# Nanobody substitutions against an archaeal pyridoxamine 5'-phosphate oxidase domain protein

A surface that mixes exposed aromatic rings with charged groups poses a double chemical problem. A binder has to cover the nonpolar patches without crowding them, while giving any charge it buries a partner to replace water. Our example of such a surface belongs to an archaeal pyridoxamine 5'-phosphate oxidase N-terminal domain-containing protein, and the binder is a nanobody. All structures and binding outcomes here are predictions, with no experimental measurements behind them.

Target sequence: MDSKIIKLFEEPNLVFIATIMKDGSPQLSPVWADFKDEHVLVNTAEGRIKHKNVLRDPRVAISVVNHNNPLDMTTIRGKVIDIIPDYEYKHANKLTKKYMGKEKYPFKQPGEKRIIFKILPEKVFVLPKLKMNQDC

Starting nanobody: EVQLVESGGGLVQPGRSLTLSCAASGINVRNFEMGWYRQAPGKQRELVAAILAGIINYADSVKGRFTISRDNAKNSIYLQMNSLRPEDTALYYCAAKGAPDSNYYYWGQGTQVTVSS

Numbering is sequential along each chain and follows no antibody scheme.

In the starting model, the nanobody's CDR1 loop places Arg30 against target His67, and Phe32 against target Trp32 and Met100. From CDR2, Leu52 and Ala53 cover the patch around target Phe16. CDR3 meets target Trp32 and Phe107 and brings its own Asp101 to target Arg48 and Lys50.

Each mutant is built on, and compared with, the best design so far, called the template.

## Mutant 1: Leu52→Trp and Ala99→Val

Combining Leu52→Trp with Ala99→Val is predicted to diminish binding. In the template, Leu52 rests against target Leu14, Phe16 and Pro30, and Ala99 against target Trp32 and Phe107. Both replacements are nonpolar but larger, so crowding is plausible. The mutant cannot be placed reliably on the target, however, and neither substitution can be singled out.

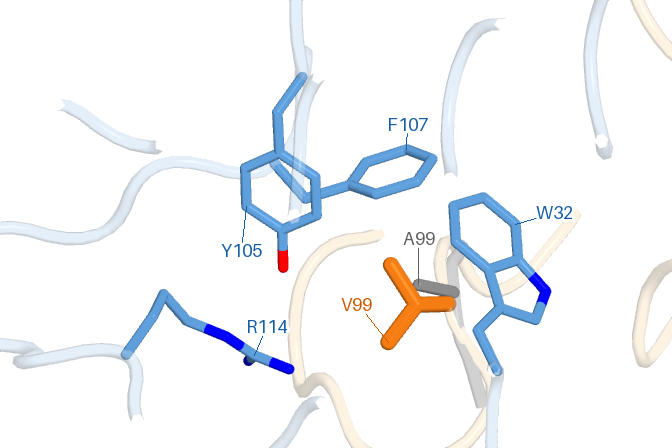
Ala99→Val, with the old side chain in gray, the new one in orange, and target Trp32, Tyr105, Phe107 and Arg114 in blue. Here and below, any dashes link polar atoms that lie close in one sampled model; the discussion ignores those that don't recur across predictions.

## Mutant 2: Gly98→Ala and Tyr104→Val

The calculation disfavors Gly98→Ala with Tyr104→Val. The template's Gly98 grazes target Phe107, while its Tyr104 lies against that ring. Alanine restricts the backbone more than glycine does, and valine lacks tyrosine's reach and flat face. Either could unsettle CDR3, though the modelled complex is too uncertain to show how.

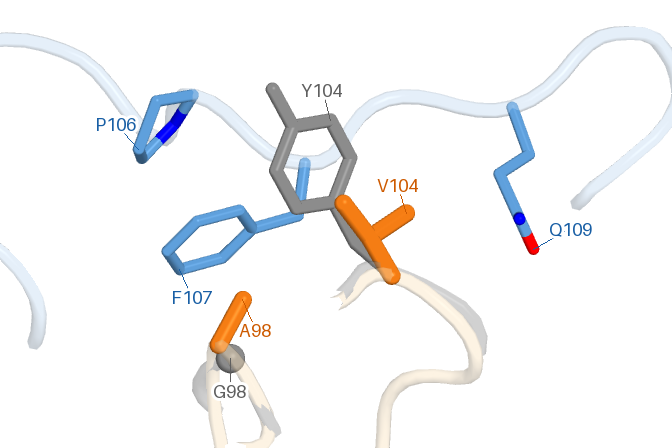
Gly98→Ala and Tyr104→Val beside target Pro106, Phe107 and Gln109.

## Mutant 3: Leu52→Ala and Tyr104→Val

With Leu52→Ala and Tyr104→Val, the nanobody is inferior by the score. These shorten the side chains facing target Phe16 and Phe107, respectively, and no dependable binding geometry emerges. Lost nonpolar coverage is a reasonable inference. Both larger and smaller residues have now fared poorly at binder position 52, though each had a companion substitution.

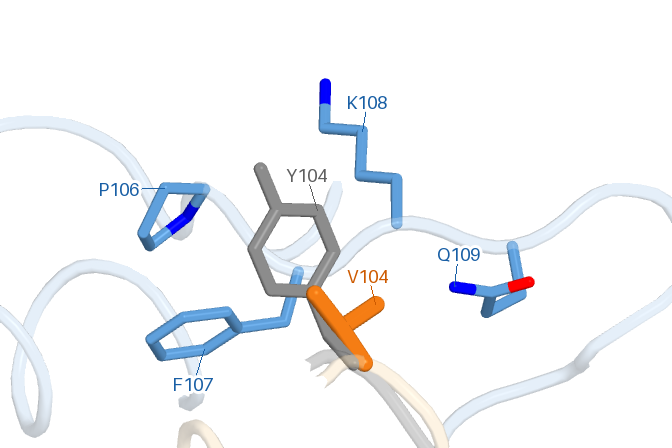
Tyr104→Val near target Pro106, Phe107, Lys108 and Gln109.

## Mutant 4: Arg30→Gln and Gly98→Asn

Arg30→Gln plus Gly98→Asn is strongly disfavored by the calculation. The template's Arg30 leans on target His67 and hydrogen-bonds to it; the mutant's contacts cannot be assigned. Glutamine can still form hydrogen bonds, so one possibility is that asparagine finds too little room near target Phe107.

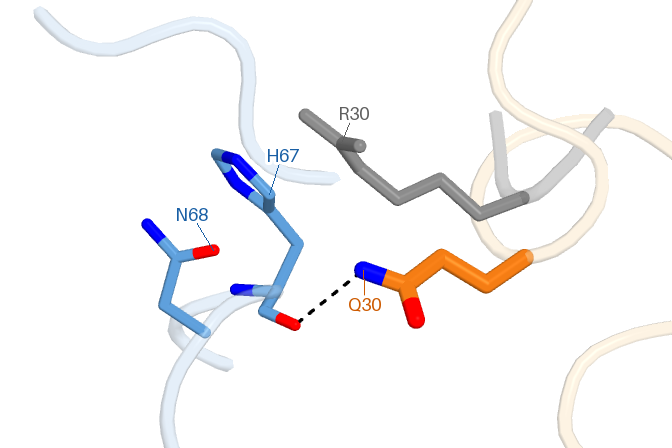
Arg30→Gln beside target His67 and Asn68.

## Mutant 5: Ala53→Ser and Asp101→Tyr

Together, Ala53→Ser and Asp101→Tyr are predicted to diminish binding sharply. In the template, Asp101 hydrogen-bonds to target Thr44 and forms salt bridges with target Arg48 and Lys50, while Ala53 touches target Phe16. The mutant has no trustworthy pose. Replacing a compact carboxylate with a bulky neutral ring probably suits this basic site badly, and serine's hydroxyl may add a cost beside target Phe16.

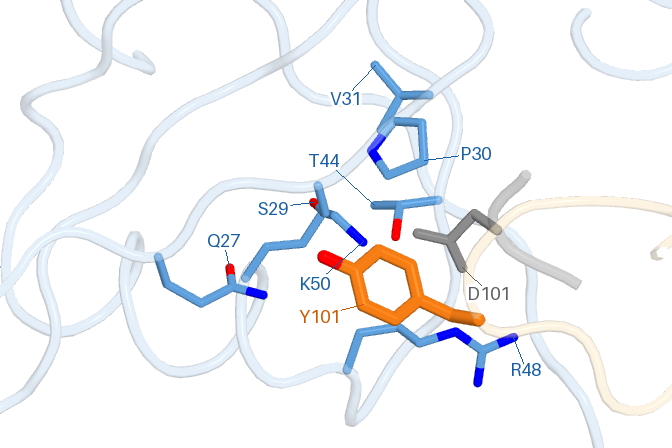
Asp101→Tyr laid onto the template's pose, among target residues including Thr44, Arg48 and Lys50.

## Mutant 6: Asn31→Ser and Phe32→Asp

Asn31→Ser with Phe32→Asp is about level by the score, so the starting design remains the template. Binder Asn31 only brushes target Pro12 and Leu14, whereas Phe32 sits against target Trp32 and Met100. Neither replacement keeps a steady contact. Binder Arg30, Ala53 and Asp101 also lose their packing with target His67, Phe16 and Arg48, respectively. These losses leave the even outcome unexplained.

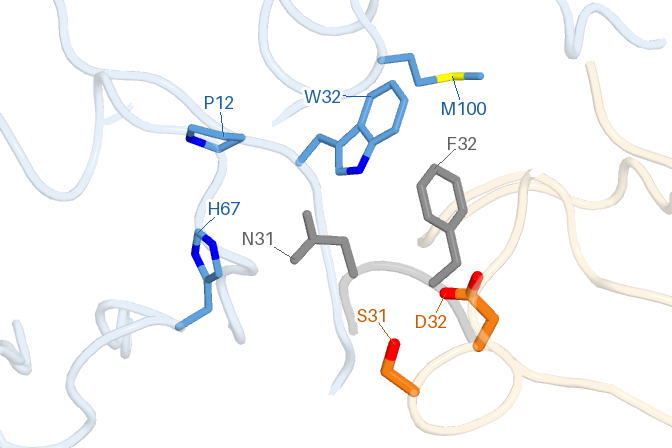
Asn31→Ser and Phe32→Asp with target Pro12, Trp32, His67 and Met100.

## Mutant 7: Arg30→Gly and Ser102→Thr

Arg30→Gly with Ser102→Thr is predicted to boost binding, and both enter the template. Glycine gives up arginine's contacts with target His67, but binder Asn31 now meets that histidine and hydrogen-bonds to the backbone of target Pro12. Where serine merely skims target Arg48, Tyr105 and Phe107, threonine settles against Phe107.

Elsewhere, binder Tyr106 gains contact with target Met100, and binder Asp101 loses a backbone hydrogen bond to target Arg114. The benefit could come from a more flexible CDR1, threonine's extra methyl group, or both.

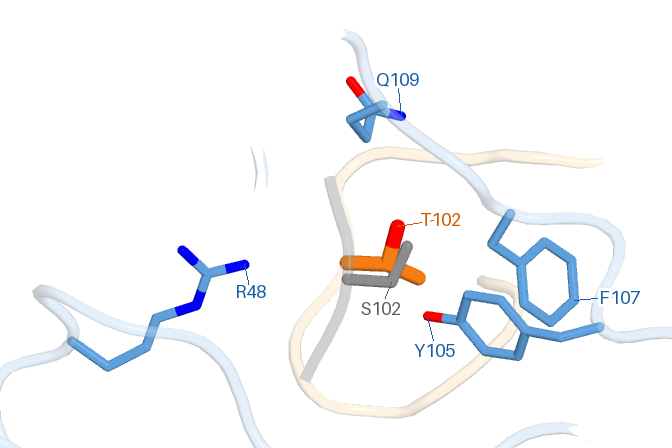
Ser102→Thr near target Arg48, Tyr105, Phe107 and Gln109.

## Mutant 8: Thr102→Ser and Tyr104→Val

The mutant carrying Thr102→Ser and Tyr104→Val is far inferior by the score. Both template residues contact target Phe107, and both replacements are smaller. Trimming two neighbors of one ring may leave it poorly covered, although the new arrangement cannot be modelled with confidence.

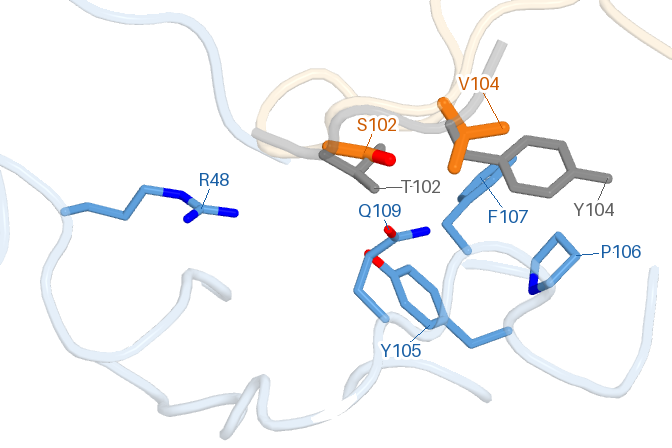
Thr102→Ser and Tyr104→Val amid target Arg48, Tyr105, Pro106, Phe107 and Gln109.

## Mutant 9: Asn31→Leu and Asn103→Ile

The calculation favors Asn31→Leu with Asn103→Ile, and this mutant becomes the template. Leucine forfeits asparagine's hydrogen bond to the target backbone but fits against target Pro12, Asn13 and His67. At binder position 103, old and new residues alike make only glancing contact with target Gln109. Broader packing by Leu31 is thus an appealing explanation, though the pair does not isolate it.

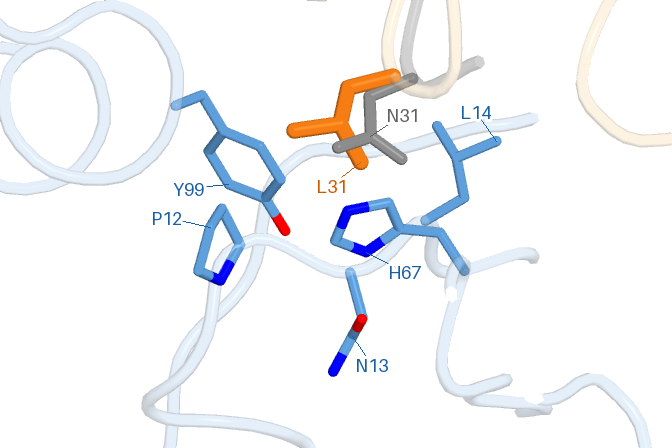
Asn31→Leu with target Pro12, Asn13, Leu14, His67 and Tyr99.

## Mutant 10: Gly30→Leu and Ile55→Arg

Introducing Gly30→Leu and Ile55→Arg is predicted to diminish binding. Glycine has only a faint contact with target Leu14, while leucine reaches target His67. Arginine loses isoleucine's light touch on target Phe16 and finds no stable partner. Reduced loop flexibility, or a charge near a nonpolar patch, may outweigh the added contact.

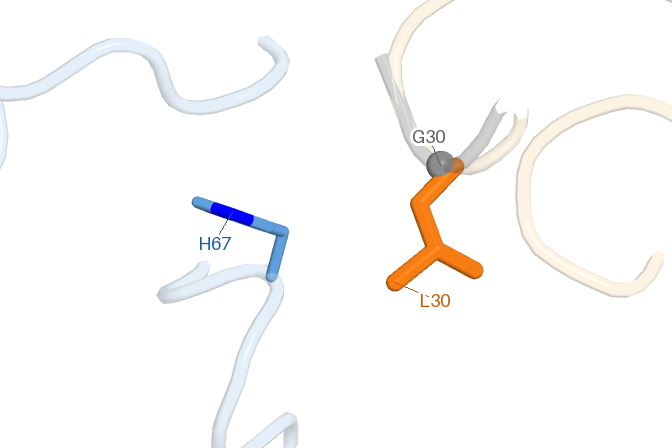
Gly30→Leu beside target His67.

## Mutant 11: Phe32→Asp and Thr102→Phe

Phe32→Asp with Thr102→Phe is heavily disfavored by the calculation. The template uses Phe32 to cover target Trp32 and Met100, and Thr102 to meet target Phe107; the mutant's placement is unresolved. A carboxylate is costly to bury against nonpolar groups, but mutant 6 tolerates the same aspartate, so any such penalty seems to depend on context.

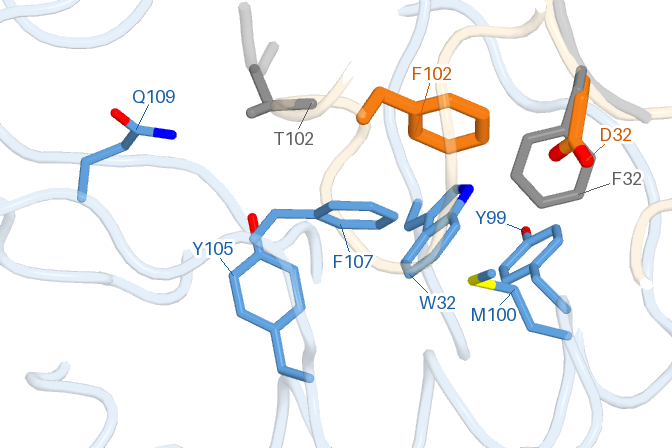
Phe32→Asp and Thr102→Phe laid onto the template's pose, near target Trp32, Met100, Tyr105 and Phe107.

## Mutant 12: Leu31→Thr and Leu52→Trp

Leu31→Thr and Leu52→Trp give a design that is much inferior by the score. Threonine offers less nonpolar surface where leucine meets target Pro12, Asn13 and His67. Tryptophan may be too large for the patch formed by target Leu14, Phe16 and Pro30, which would agree with mutant 1. Without a credible pose, both ideas remain inferences.

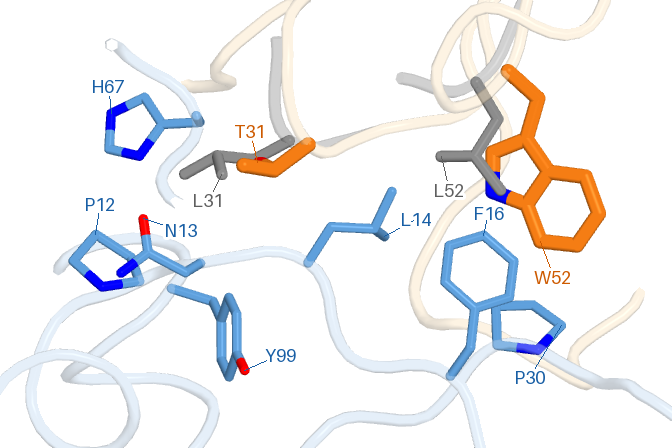
Leu31→Thr and Leu52→Trp with target residues including Pro12, Leu14, Phe16, Pro30 and His67.

## Mutant 13: Leu31→Asn and Tyr104→Val

Pairing Leu31→Asn with Tyr104→Val is predicted to diminish binding greatly. Asparagine hydrogen-bonds to target His67 and the Pro12 backbone, but of leucine's packing partners it keeps only His67. Valine, like tyrosine, contacts target Phe107, and binder Asn72 gains a hydrogen bond to the backbone of target His67. New hydrogen bonds largely replace ones made with water, so they may not repay the loss of nonpolar surface.

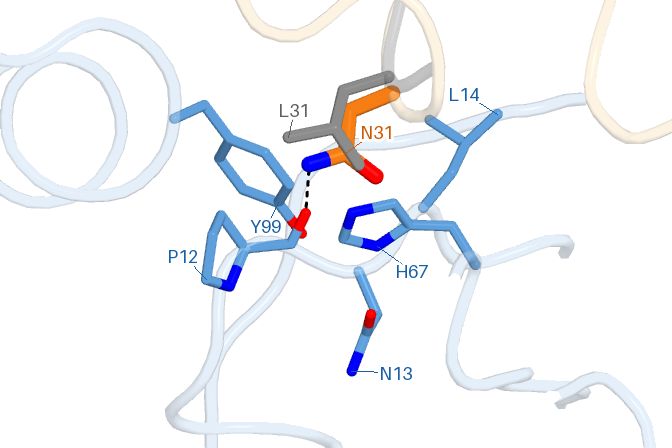
Leu31→Asn with target Pro12, Asn13, Leu14, His67 and Tyr99.

## Mutant 14: Thr102→Phe

Thr102→Phe alone is superior by the score and joins the template. Whereas threonine lies against target Phe107, phenylalanine occupies a different patch: target Pro30, Val31 and Trp32. Binder Pro100 leaves target Pro30 and Val31 for Asn43 and Tyr105, and its backbone hydrogen-bonds to that of target Trp32. Binder Asp101 loses a backbone hydrogen bond to target Arg48.

The ring appears to help by reseating CDR3. Mutant 11 differs from this design only by Phe32→Asp, so binder Phe32 matters in this background.

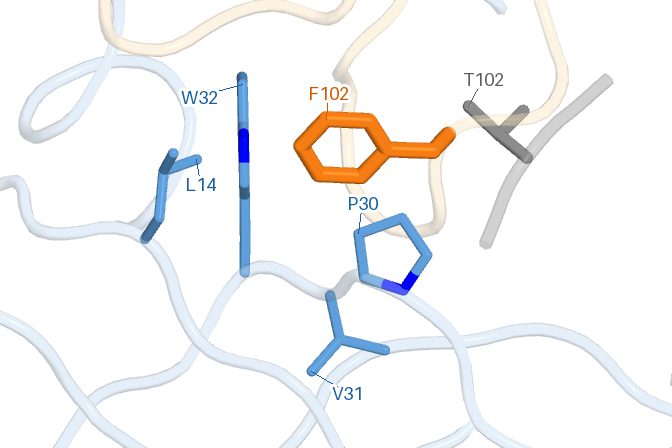
Thr102→Phe with the old binder laid onto the new pose, beside target Leu14, Pro30, Val31 and Trp32.

## Mutant 15: Phe102→Ser

Phe102→Ser is disfavored by the calculation. Serine contacts target Phe107 instead of the patch that phenylalanine covers. Binder Pro100 returns to target Pro30 and Val31, giving up target Asn43, Tyr105 and the backbone bond with Trp32. This reversal supports the idea that the large ring maintains the rearranged loop.

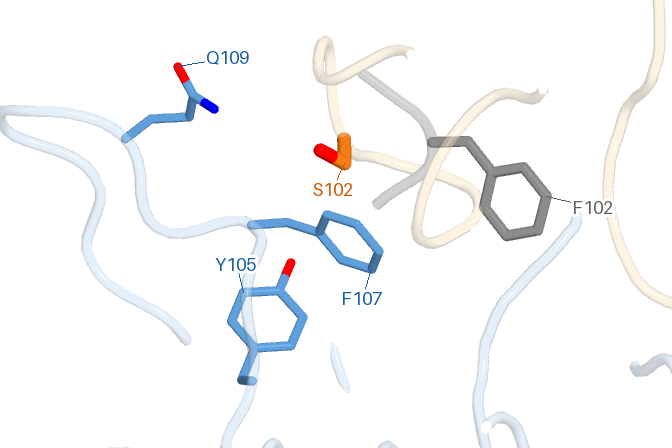
Phe102→Ser with the old binder laid onto the new pose, near target Tyr105, Phe107 and Gln109.

## Mutant 16: Gly30→Arg and Phe102→Ser

Gly30→Arg with Phe102→Ser is predicted to diminish binding severely. Serine again moves to target Phe107, and binder Pro100 loses its backbone bond to target Trp32. Arginine presses on target His67, which glycine only grazes, and hydrogen-bonds to target Asn68. Meanwhile, binder Leu31 and Ala53 lose their packing with target Asn13 and Phe16, respectively. The drop exceeds that for serine alone, suggesting that arginine disturbs more than it contributes.

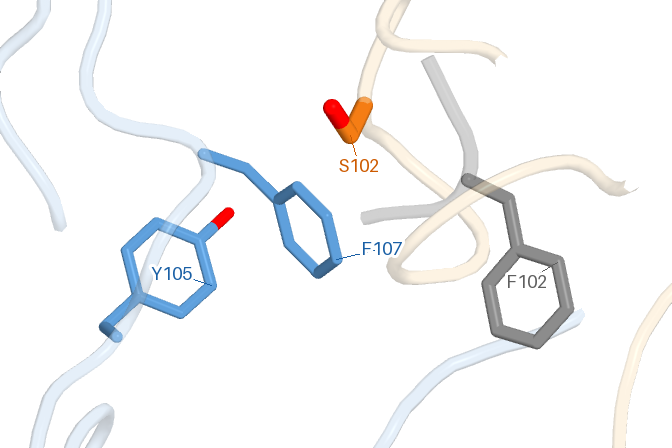
Phe102→Ser with the old binder laid onto the new pose, beside target Tyr105 and Phe107.

## The best design and what the target asks of a binder

Mutant 14 ranks highest and is far superior to the start by the score. Its interface is modelled with confidence, and it carries Arg30→Gly, Asn31→Leu, Ser102→Phe and Asn103→Ile.

Final nanobody: EVQLVESGGGLVQPGRSLTLSCAASGINVGLFEMGWYRQAPGKQRELVAAILAGIINYADSVKGRFTISRDNAKNSIYLQMNSLRPEDTALYYCAAKGAPDFIYYYWGQGTQVTVSS

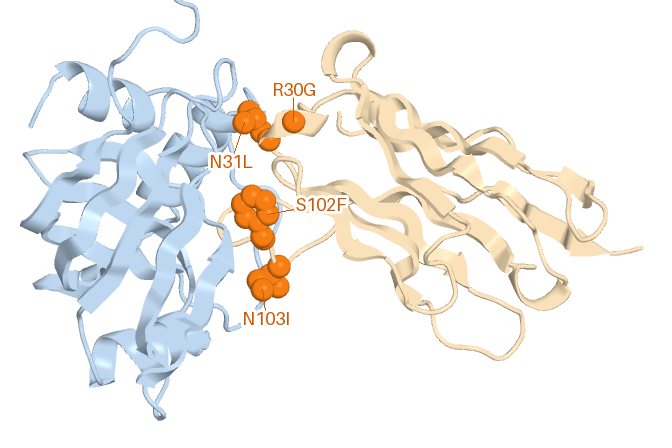
The whole final complex, with the target in pale blue, the binder in pale orange, and side chains that differ from the start as orange spheres.

The predictions favor nonpolar coverage around target Trp32. The clearest evidence is for an aromatic ring at binder position 102, accompanied by Phe32. Compact Gly98, Ala99 and Pro100 let the CDR3 backbone approach the same tryptophan.

The remaining preferences rest largely on paired substitutions and modelled contacts. They favor leucine at binder position 31 against target Pro12, Asn13 and His67, with glycine beside it at 30. Binder Leu52 and Ala53 suit the patch around target Phe16, and tyrosines at binder positions 104 and 106 cover target Phe107. The basic site appears to want a small acid: in the final model, binder Asp101 hydrogen-bonds to target Thr44 and pairs with target Arg48 and Arg114, while binder Ile103 lies against Arg48.

On the binder, the predictions argue against long side chains at 30, added bulk at 98 or 99, large size changes at 52, valine at 104 and loss of the charge at 101. They also caution against trading well-fitted nonpolar surface for extra hydrogen bonds.